Substitutions in a minibinder against LAMTOR2

The target is the Ragulator complex protein LAMTOR2 homolog, from Arthropoda.

Target sequence: MLRPKTLTQILNQANTSGISATLLFNKDGRLLAYSGYGDKDVRMIAAIASGIWASYSNYGRTHMASSQLSSIYIEAEHGMAMISAVADVLLCLYSRDSSDKVNIGQMKQKMKALIEHLENPLSQLSGI

Starting binder sequence: SKEALRLYAEAFKAFLKAIFNLIKEKEEELGEELPPEEIDKIKKEAKEIFKEFLEKGAKIFNLN

Modelled complex:
Amino acid sequence: MLRPKTLTQILNQANTSGISATLLFNKDGRLLAYSGYGDKDVRMIAAIASGIWASYSNYGRTHMASSQLSSIYIEAEHGMAMISAVADVLLCLYSRDSSDKVNIGQMKQKMKALIEHLENPLSQLSGI
Amino acid sequence: SKEALRLYAEAFKAFLKAIFNLIKEKEEELGEELPPEEIDKIKKEAKEIFKEFLEKGAKIFNLN
Repeated sequence: MLRPKTLTQILNQANTSGISATLLFNKDGRLLAYSGYGDKDVRMIAAIASGIWASYSNYGRTHMASSQLSSIYIEAEHGMAMISAVADVLLCLYSRDSSDKVNIGQMKQKMKALIEHLENPLSQLSGI
Repeated sequence: SKEALRLYAEAFKAFLKAIFNLIKEKEEELGEELPPEEIDKIKKEAKEIFKEFLEKGAKIFNLN
């Protein structure tokens, strides 16, 4: 059983080495849980990330002949974001600006670890 | 390209729906409608971030 406090603690484990916030949200952009600190409303970030995911997920299915696990990496002027699916929901790692100095390899490792921890618990919730 | 334009339009449509849901969620929590000025501010800020994310560096890759 995955309690909200336990879920938040798992998400918080990724908030090291320059990751500012970790967000879990459904594909409609509704925030389910988050941990961390940010300069923006985390619900706004989840909404933006869900829109980006919807476009690129559809693009991969339509044009790449593969529905293999894919992740989206975004590098903006003052920060970075990485979006991936876990069970039936989405996970986003957000780094606020370049002063936190996170590279894509670190984000990939943190994302993989989160998915490994969360896949089964979240799949049981969606199966209900 | 025509296909790239369609994909951008689909992303923007999904984004607009998510922003609409965000605004409705805030209004439900507040128990009243948000002022139009605040709605416009949310939309402007969200559009700027959305455009920056799409233009600056969205990449698709496999985690493996």

All structures and effects on binding described here come from computed models of the complex, not from measurements.

Q: A14, in the binder's first helix, only grazes the target's G51 and A54. Would A14G be likely to compromise the binder's hold?

A: Yes, the predicted hold is weaker, and the starting design remains the running best. The variant cannot be placed on the target with confidence, so its contacts are unknown. Glycine makes a helix more flexible and removes a methyl group facing the target, and either change could be responsible.

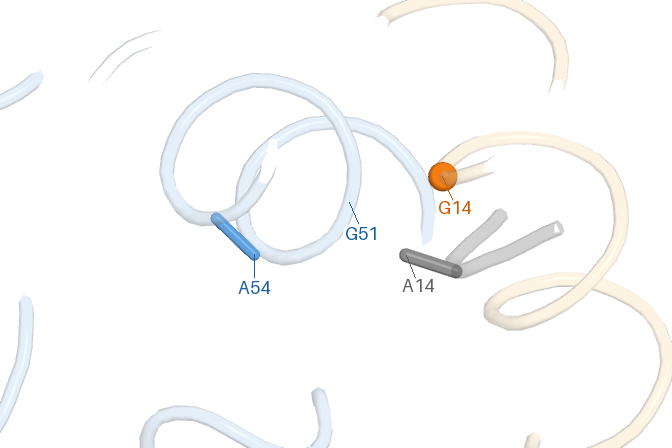
A14G near target G51 and A54, with the old side chain in gray, the new one in orange and the target's residues in blue. Each close-up shows one of several predicted models, with close polar atoms joined by dashes; some don't hold up in repeat predictions, and the text doesn't count them.

Q: F50, in the binder's second helix, rests against the target's I48 and I52. Does F50Y strengthen binding?

A: No, predicted binding gets weaker, and F50 stays. The model finds no reliable arrangement for this complex. Tyrosine adds a hydroxyl that needs room and a hydrogen-bonding partner, and a surface made of isoleucine side chains probably suits the plain phenyl ring better.

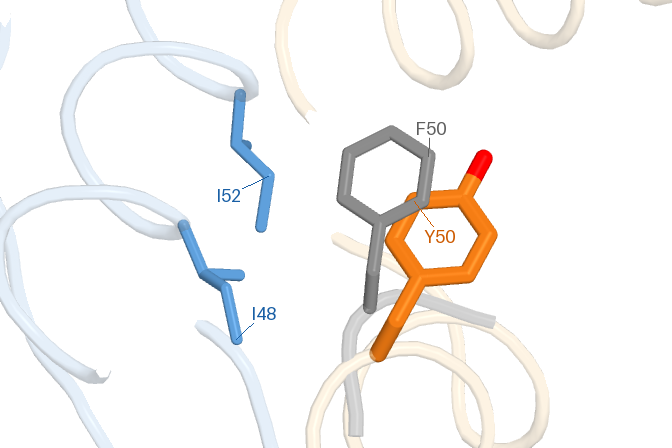
F50Y with target I48 and I52.

Q: E29, in the binder's first helix, forms a salt bridge with the target's R43. Is E29D best categorised as affinity-enhancing, affinity-reducing or affinity-neutral?

A: Affinity-neutral in the prediction, so the running best keeps E29. Aspartate makes the same salt bridge with R43. It is shorter than glutamate by a methylene group, but the long, flexible arginine can apparently meet either acid.

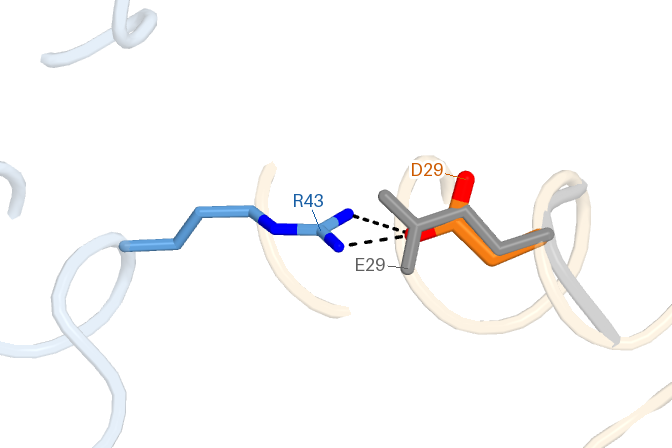
E29D and target R43, with the earlier binder superimposed on the variant's pose.

Q: L7, in the binder's first helix, lies against the target's Y59 and hydrogen-bonds through its backbone to the target's S55. Is binding preserved in the L7T variant?

A: Yes, predicted binding is essentially preserved, and with no gain the substitution is not carried forward. T7 sits against S55 without leucine's earlier contacts, while elsewhere the binder's N62 gains a hydrogen bond to the target's S70. Either those earlier contacts contribute little or the new ones make up for them.

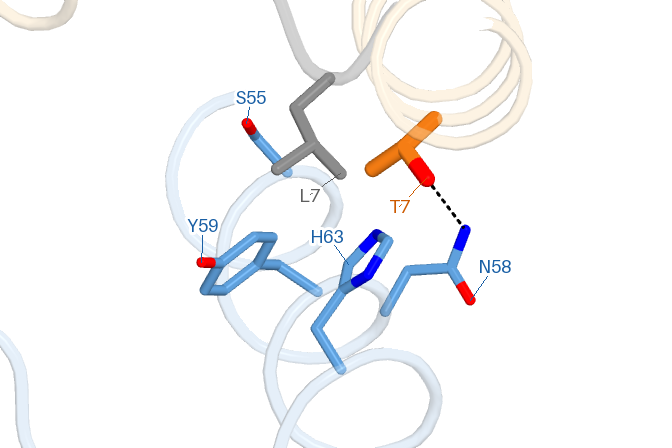
L7T among target S55, N58, Y59 and H63.

Q: I49, in the binder's second helix, touches the target's K40 and I48. What does I49L do to binding?

A: It strengthens predicted binding, and this variant becomes the running best. L49 stays against I48, and the binder's E52 gains a hydrogen bond to the backbone of the target's H78. Some packing is lost: binder F53 leaves target I52, and binder L63 leaves target M111 and K112. The contacts alone do not clearly explain the gain. Leucine remains hydrophobic and branches farther from the backbone than isoleucine, which may let the helix settle more comfortably.

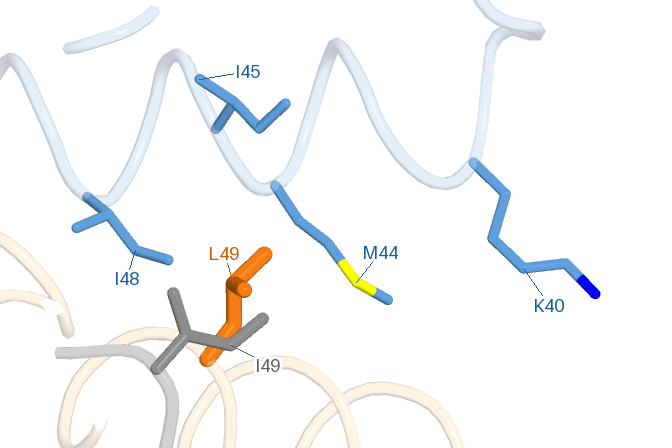
I49L among target K40, M44, I45 and I48.

Q: In the running best, E25 of the binder's first helix forms a salt bridge with the target's R43. Might the E25D variant be expected to bind more poorly?

A: Yes, poorer binding is expected, and E25 is retained. The variant's position on the target is uncertain. The shorter acid may fail to reach the arginine, and aspartate is also less favorable in a helix. The same exchange was tolerated at position 29, so the length an acid needs seems to depend on where it sits.

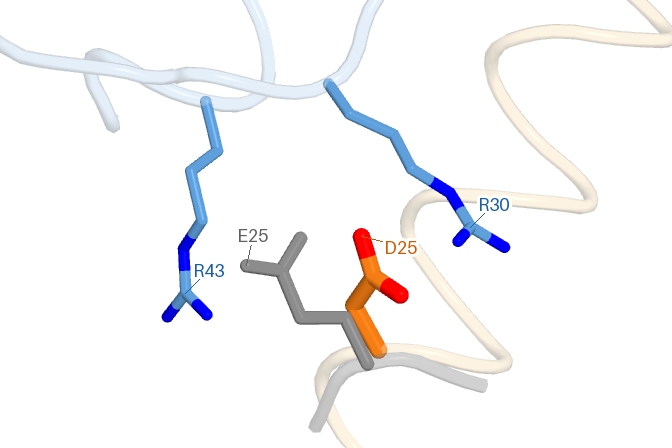
E25D with target R30 and R43.

Q: The binder's L49 lies against the target's I48. Would L49D be likely to loosen the binder's hold?

A: Yes, the predicted hold is far weaker, and L49 stays. No dependable model of the complex emerges. Aspartate would bring a charge against a hydrophobic side chain, giving up water with little in return. Taken together, isoleucine, leucine and aspartate suggest that this position needs a nonpolar residue, with shape deciding the finer difference.

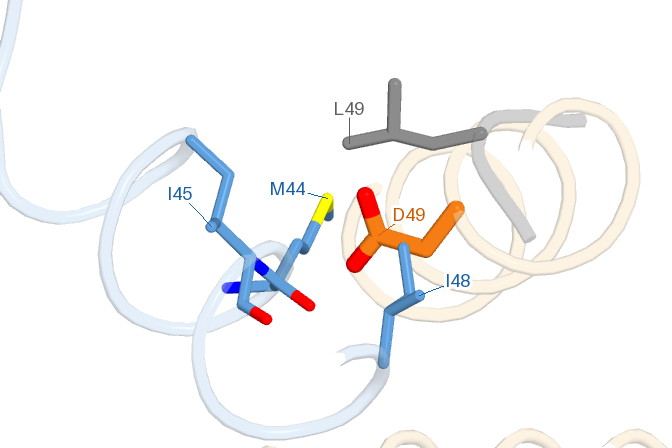
L49D near target M44, I45 and I48, with the variant superimposed on the earlier design's pose.

Q: A11, in the binder's first helix, makes only light contact with the target's G51, I52 and S55. Does A11L strengthen binding?

A: No, binding is predicted to weaken, so alanine is kept. The leucine variant has no convincing docked arrangement. Light contact need not mean that there is room to fill: the binder's helix probably passes so close to the target's helix here that a larger side chain would push them apart.

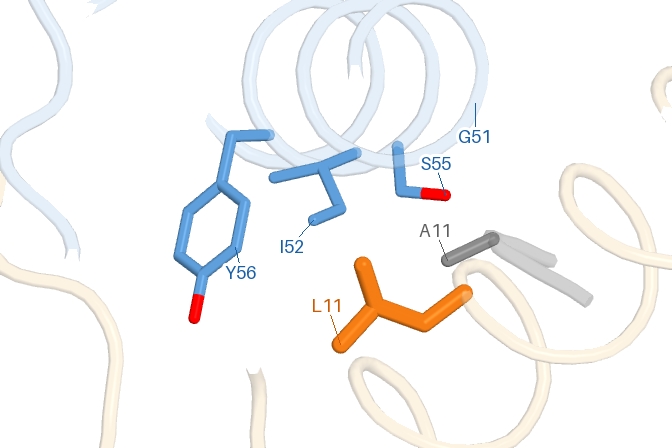
A11L among target G51, I52, S55 and Y56.

Q: R6, early in the binder's first helix, hydrogen-bonds to the target's H63. Should R6G be classed as affinity-enhancing, affinity-reducing or affinity-neutral?

A: Affinity-reducing, by prediction, and the running best is unchanged. The model cannot settle on how this variant sits. Glycine has no side chain to reach H63 and, as at position 14, may loosen the helix. This substitution cannot separate the two effects.

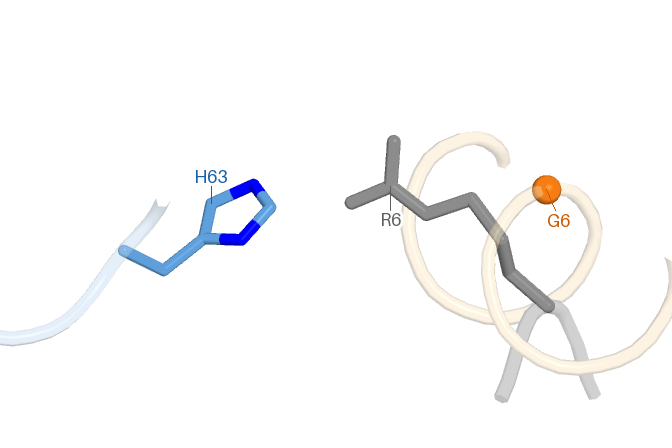
R6G with target H63.

Q: L54, in the binder's second helix, touches the target's I52. Is binding preserved in the L54M variant?

A: Preserved and greatly improved, according to the prediction. This variant becomes the running best, carrying both I49L and L54M. M54 keeps the contact with I52 and also reaches the target's Y56. Methionine is longer and more flexible than leucine, and its sulfur-containing chain pairs well with aromatic rings, which probably lets it cover more of this hydrophobic patch.

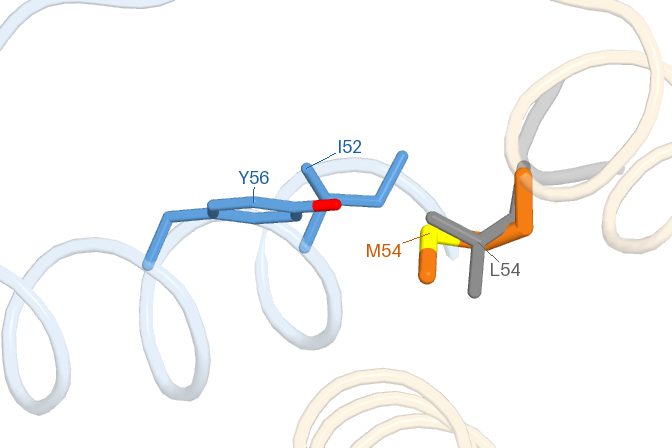
L54M with target I52 and Y56.

Q: I60, in the binder's short strand, makes a backbone hydrogen bond with the target's Y73 and lies against that residue and the target's I104. What does I60Q do to binding?

A: It weakens predicted binding sharply, and I60 is kept. Q60 lies against the target's Y56 and L69 instead, without the bond to Y73. Binder A58 loses its backbone hydrogen bond with target E75, M54 comes off target Y56, and F15 comes off target A47. New packing by binder F53, K56 and A58 evidently does not compensate. Isoleucine is hydrophobic and favors strands, so polar glutamine probably disturbs the way this strand pairs with the target's sheet.

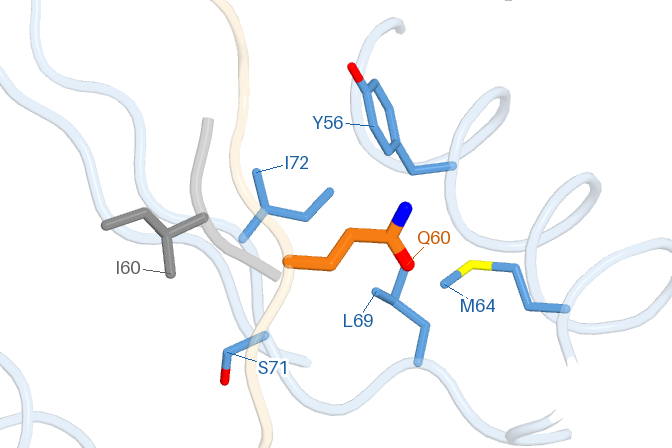
I60Q among target Y56, M64, L69, S71 and I72, with the earlier binder superimposed on the variant's pose.

Q: E45, in the binder's second helix, rests on the target's M44. Might the E45I variant be expected to bind more poorly?

A: Yes, much poorer binding is expected, and E45 stays. I45 still touches M44, while the binder's distant N62 loses a hydrogen bond to the target's S71. These contacts do little to explain so large a drop. A hydrophobic neighbor on the target is evidently no guarantee that a hydrophobic substitution will help.

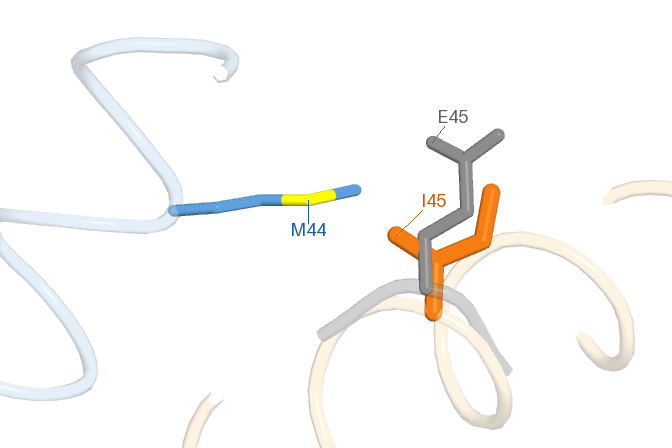
E45I with target M44.

Q: Would E45R, replacing that same glutamate against the target's M44, be likely to compromise the binder's hold?

A: Yes, the modelled hold weakens, though less than with isoleucine, and glutamate again stays. R45 keeps the M44 contact and forms a salt bridge with the target's D41, but the binder's K26 loses its own bridge to D41. Binder L49 also shifts from target K40 to M44. The new bridge thus appears merely to displace an existing one. Both replacements remove a negative charge, which may matter to the local balance of charges.

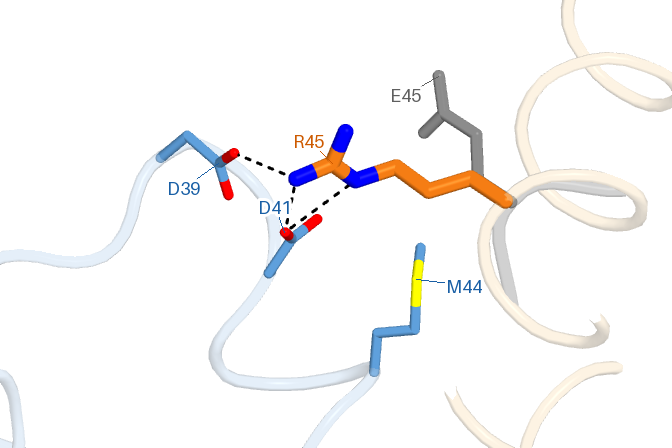
E45R with target D39, D41 and M44.

Q: N64, the binder's last residue, makes a backbone hydrogen bond with the target's Q68. Does N64L strengthen binding?

A: No, computed binding gets weaker, and N64 is retained. L64 keeps the backbone bond and adds contact with the target's S70, but binder M54 loses contact with target Y56. Leucine probably gains little beside a small polar residue, whereas the lost contact is the one that accompanied the improvement from L54M. How the change travels that far is unclear.

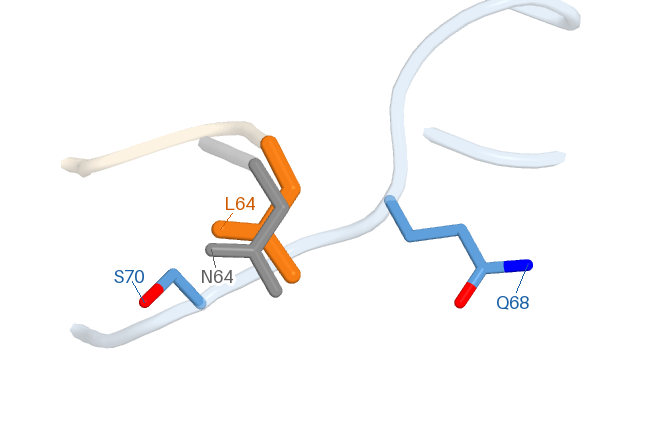
N64L with target Q68 and S70.

Q: F15, in the binder's first helix, covers the target's A47 and I48. Which category fits F15L: affinity-enhancing, affinity-reducing or affinity-neutral?

A: It is predicted to be affinity-reducing, so F15 stays. L15 still touches both residues, but the binder's I19 loses contact with A47. The smaller leucine probably fills the space less completely than the aromatic ring and gives less support to the neighboring packing.

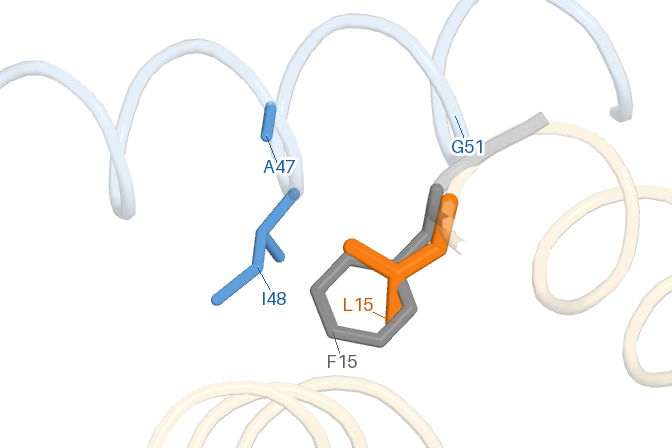
F15L with target A47, I48 and G51.

Q: K56, at the end of the binder's second helix, only brushes the target's E75, A76 and E77. Is binding preserved in the K56A variant?

A: Predicted binding is preserved and improved, and K56A joins the running best. A56 nestles against A76, binder F53 gains contact with target I52, and binder A58 with target Y56. Binder K59 makes a backbone hydrogen bond with target Y73, while A58 loses its bond with target E75 and K59 leaves target Y56 and I74. Lysine had no salt bridge to the nearby glutamates, so trimming it probably costs little and lets the helix and strand settle closer.

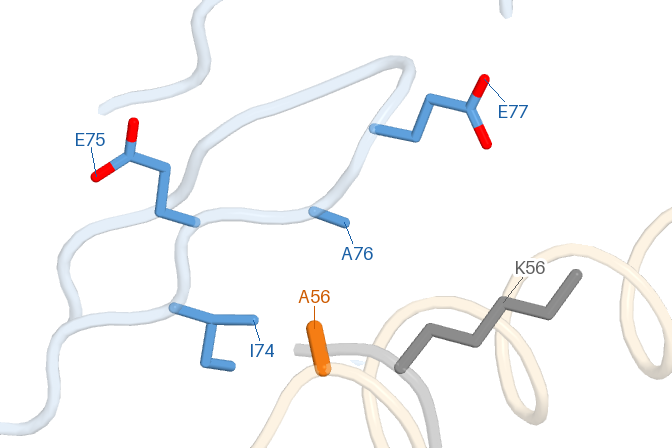
K56A among target I74, E75, A76 and E77.

Q: Which design is best overall?

A: The one carrying I49L, L54M and K56A. It is predicted to bind far better than the starting design, and its interface is modelled with confidence.

Final binder sequence: SKEALRLYAEAFKAFLKAIFNLIKEKEEELGEELPPEEIDKIKKEAKELFKEFMEAGAKIFNLN

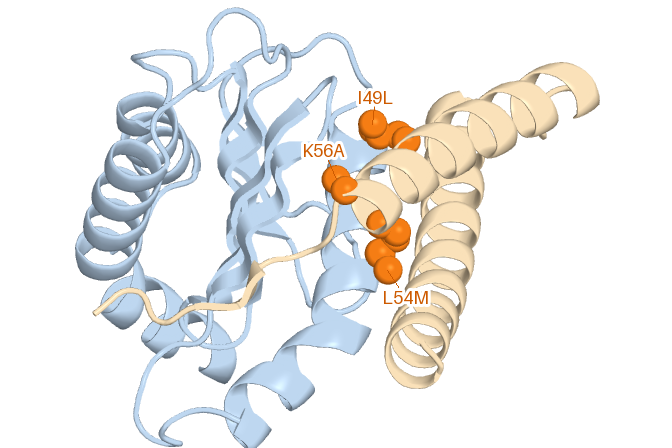
The whole final complex, with the target in pale blue, the binder in pale orange and the side chains that differ from the start as orange spheres.

Q: What does this target want from a binder?

A: The predictions favor well-fitted nonpolar side chains along the target's helical surface from M44 to Y56. On the binder, that means phenylalanine at 15 and 50, leucine at 49 and methionine at 54, which reaches both I52 and Y56. Alanine is favored at the apparently close approaches of 11, 14 and 56. Binder L22 and F53 also pack into the interface, though neither was varied.

The models also favor a binder strand paired with the target's S71 and Y73 through the backbones of F61 and K59, with isoleucine between them at 60. Around the hydrophobic center, binder E25, K26 and E29 pair with target R30, D41 and R43 in the final model. Glutamate is preferred at 25 and 45, arginine at 6 and asparagine at 64, while 29 accepts either acid and 7 tolerates threonine.

The predictions argue against glycine at 6 or 14, extra bulk at 11, a smaller side chain at 15, and added charge or polarity at 49, 50 or 60. They also give no reward for a new contact that comes at the expense of an established one, as at 45 and 64.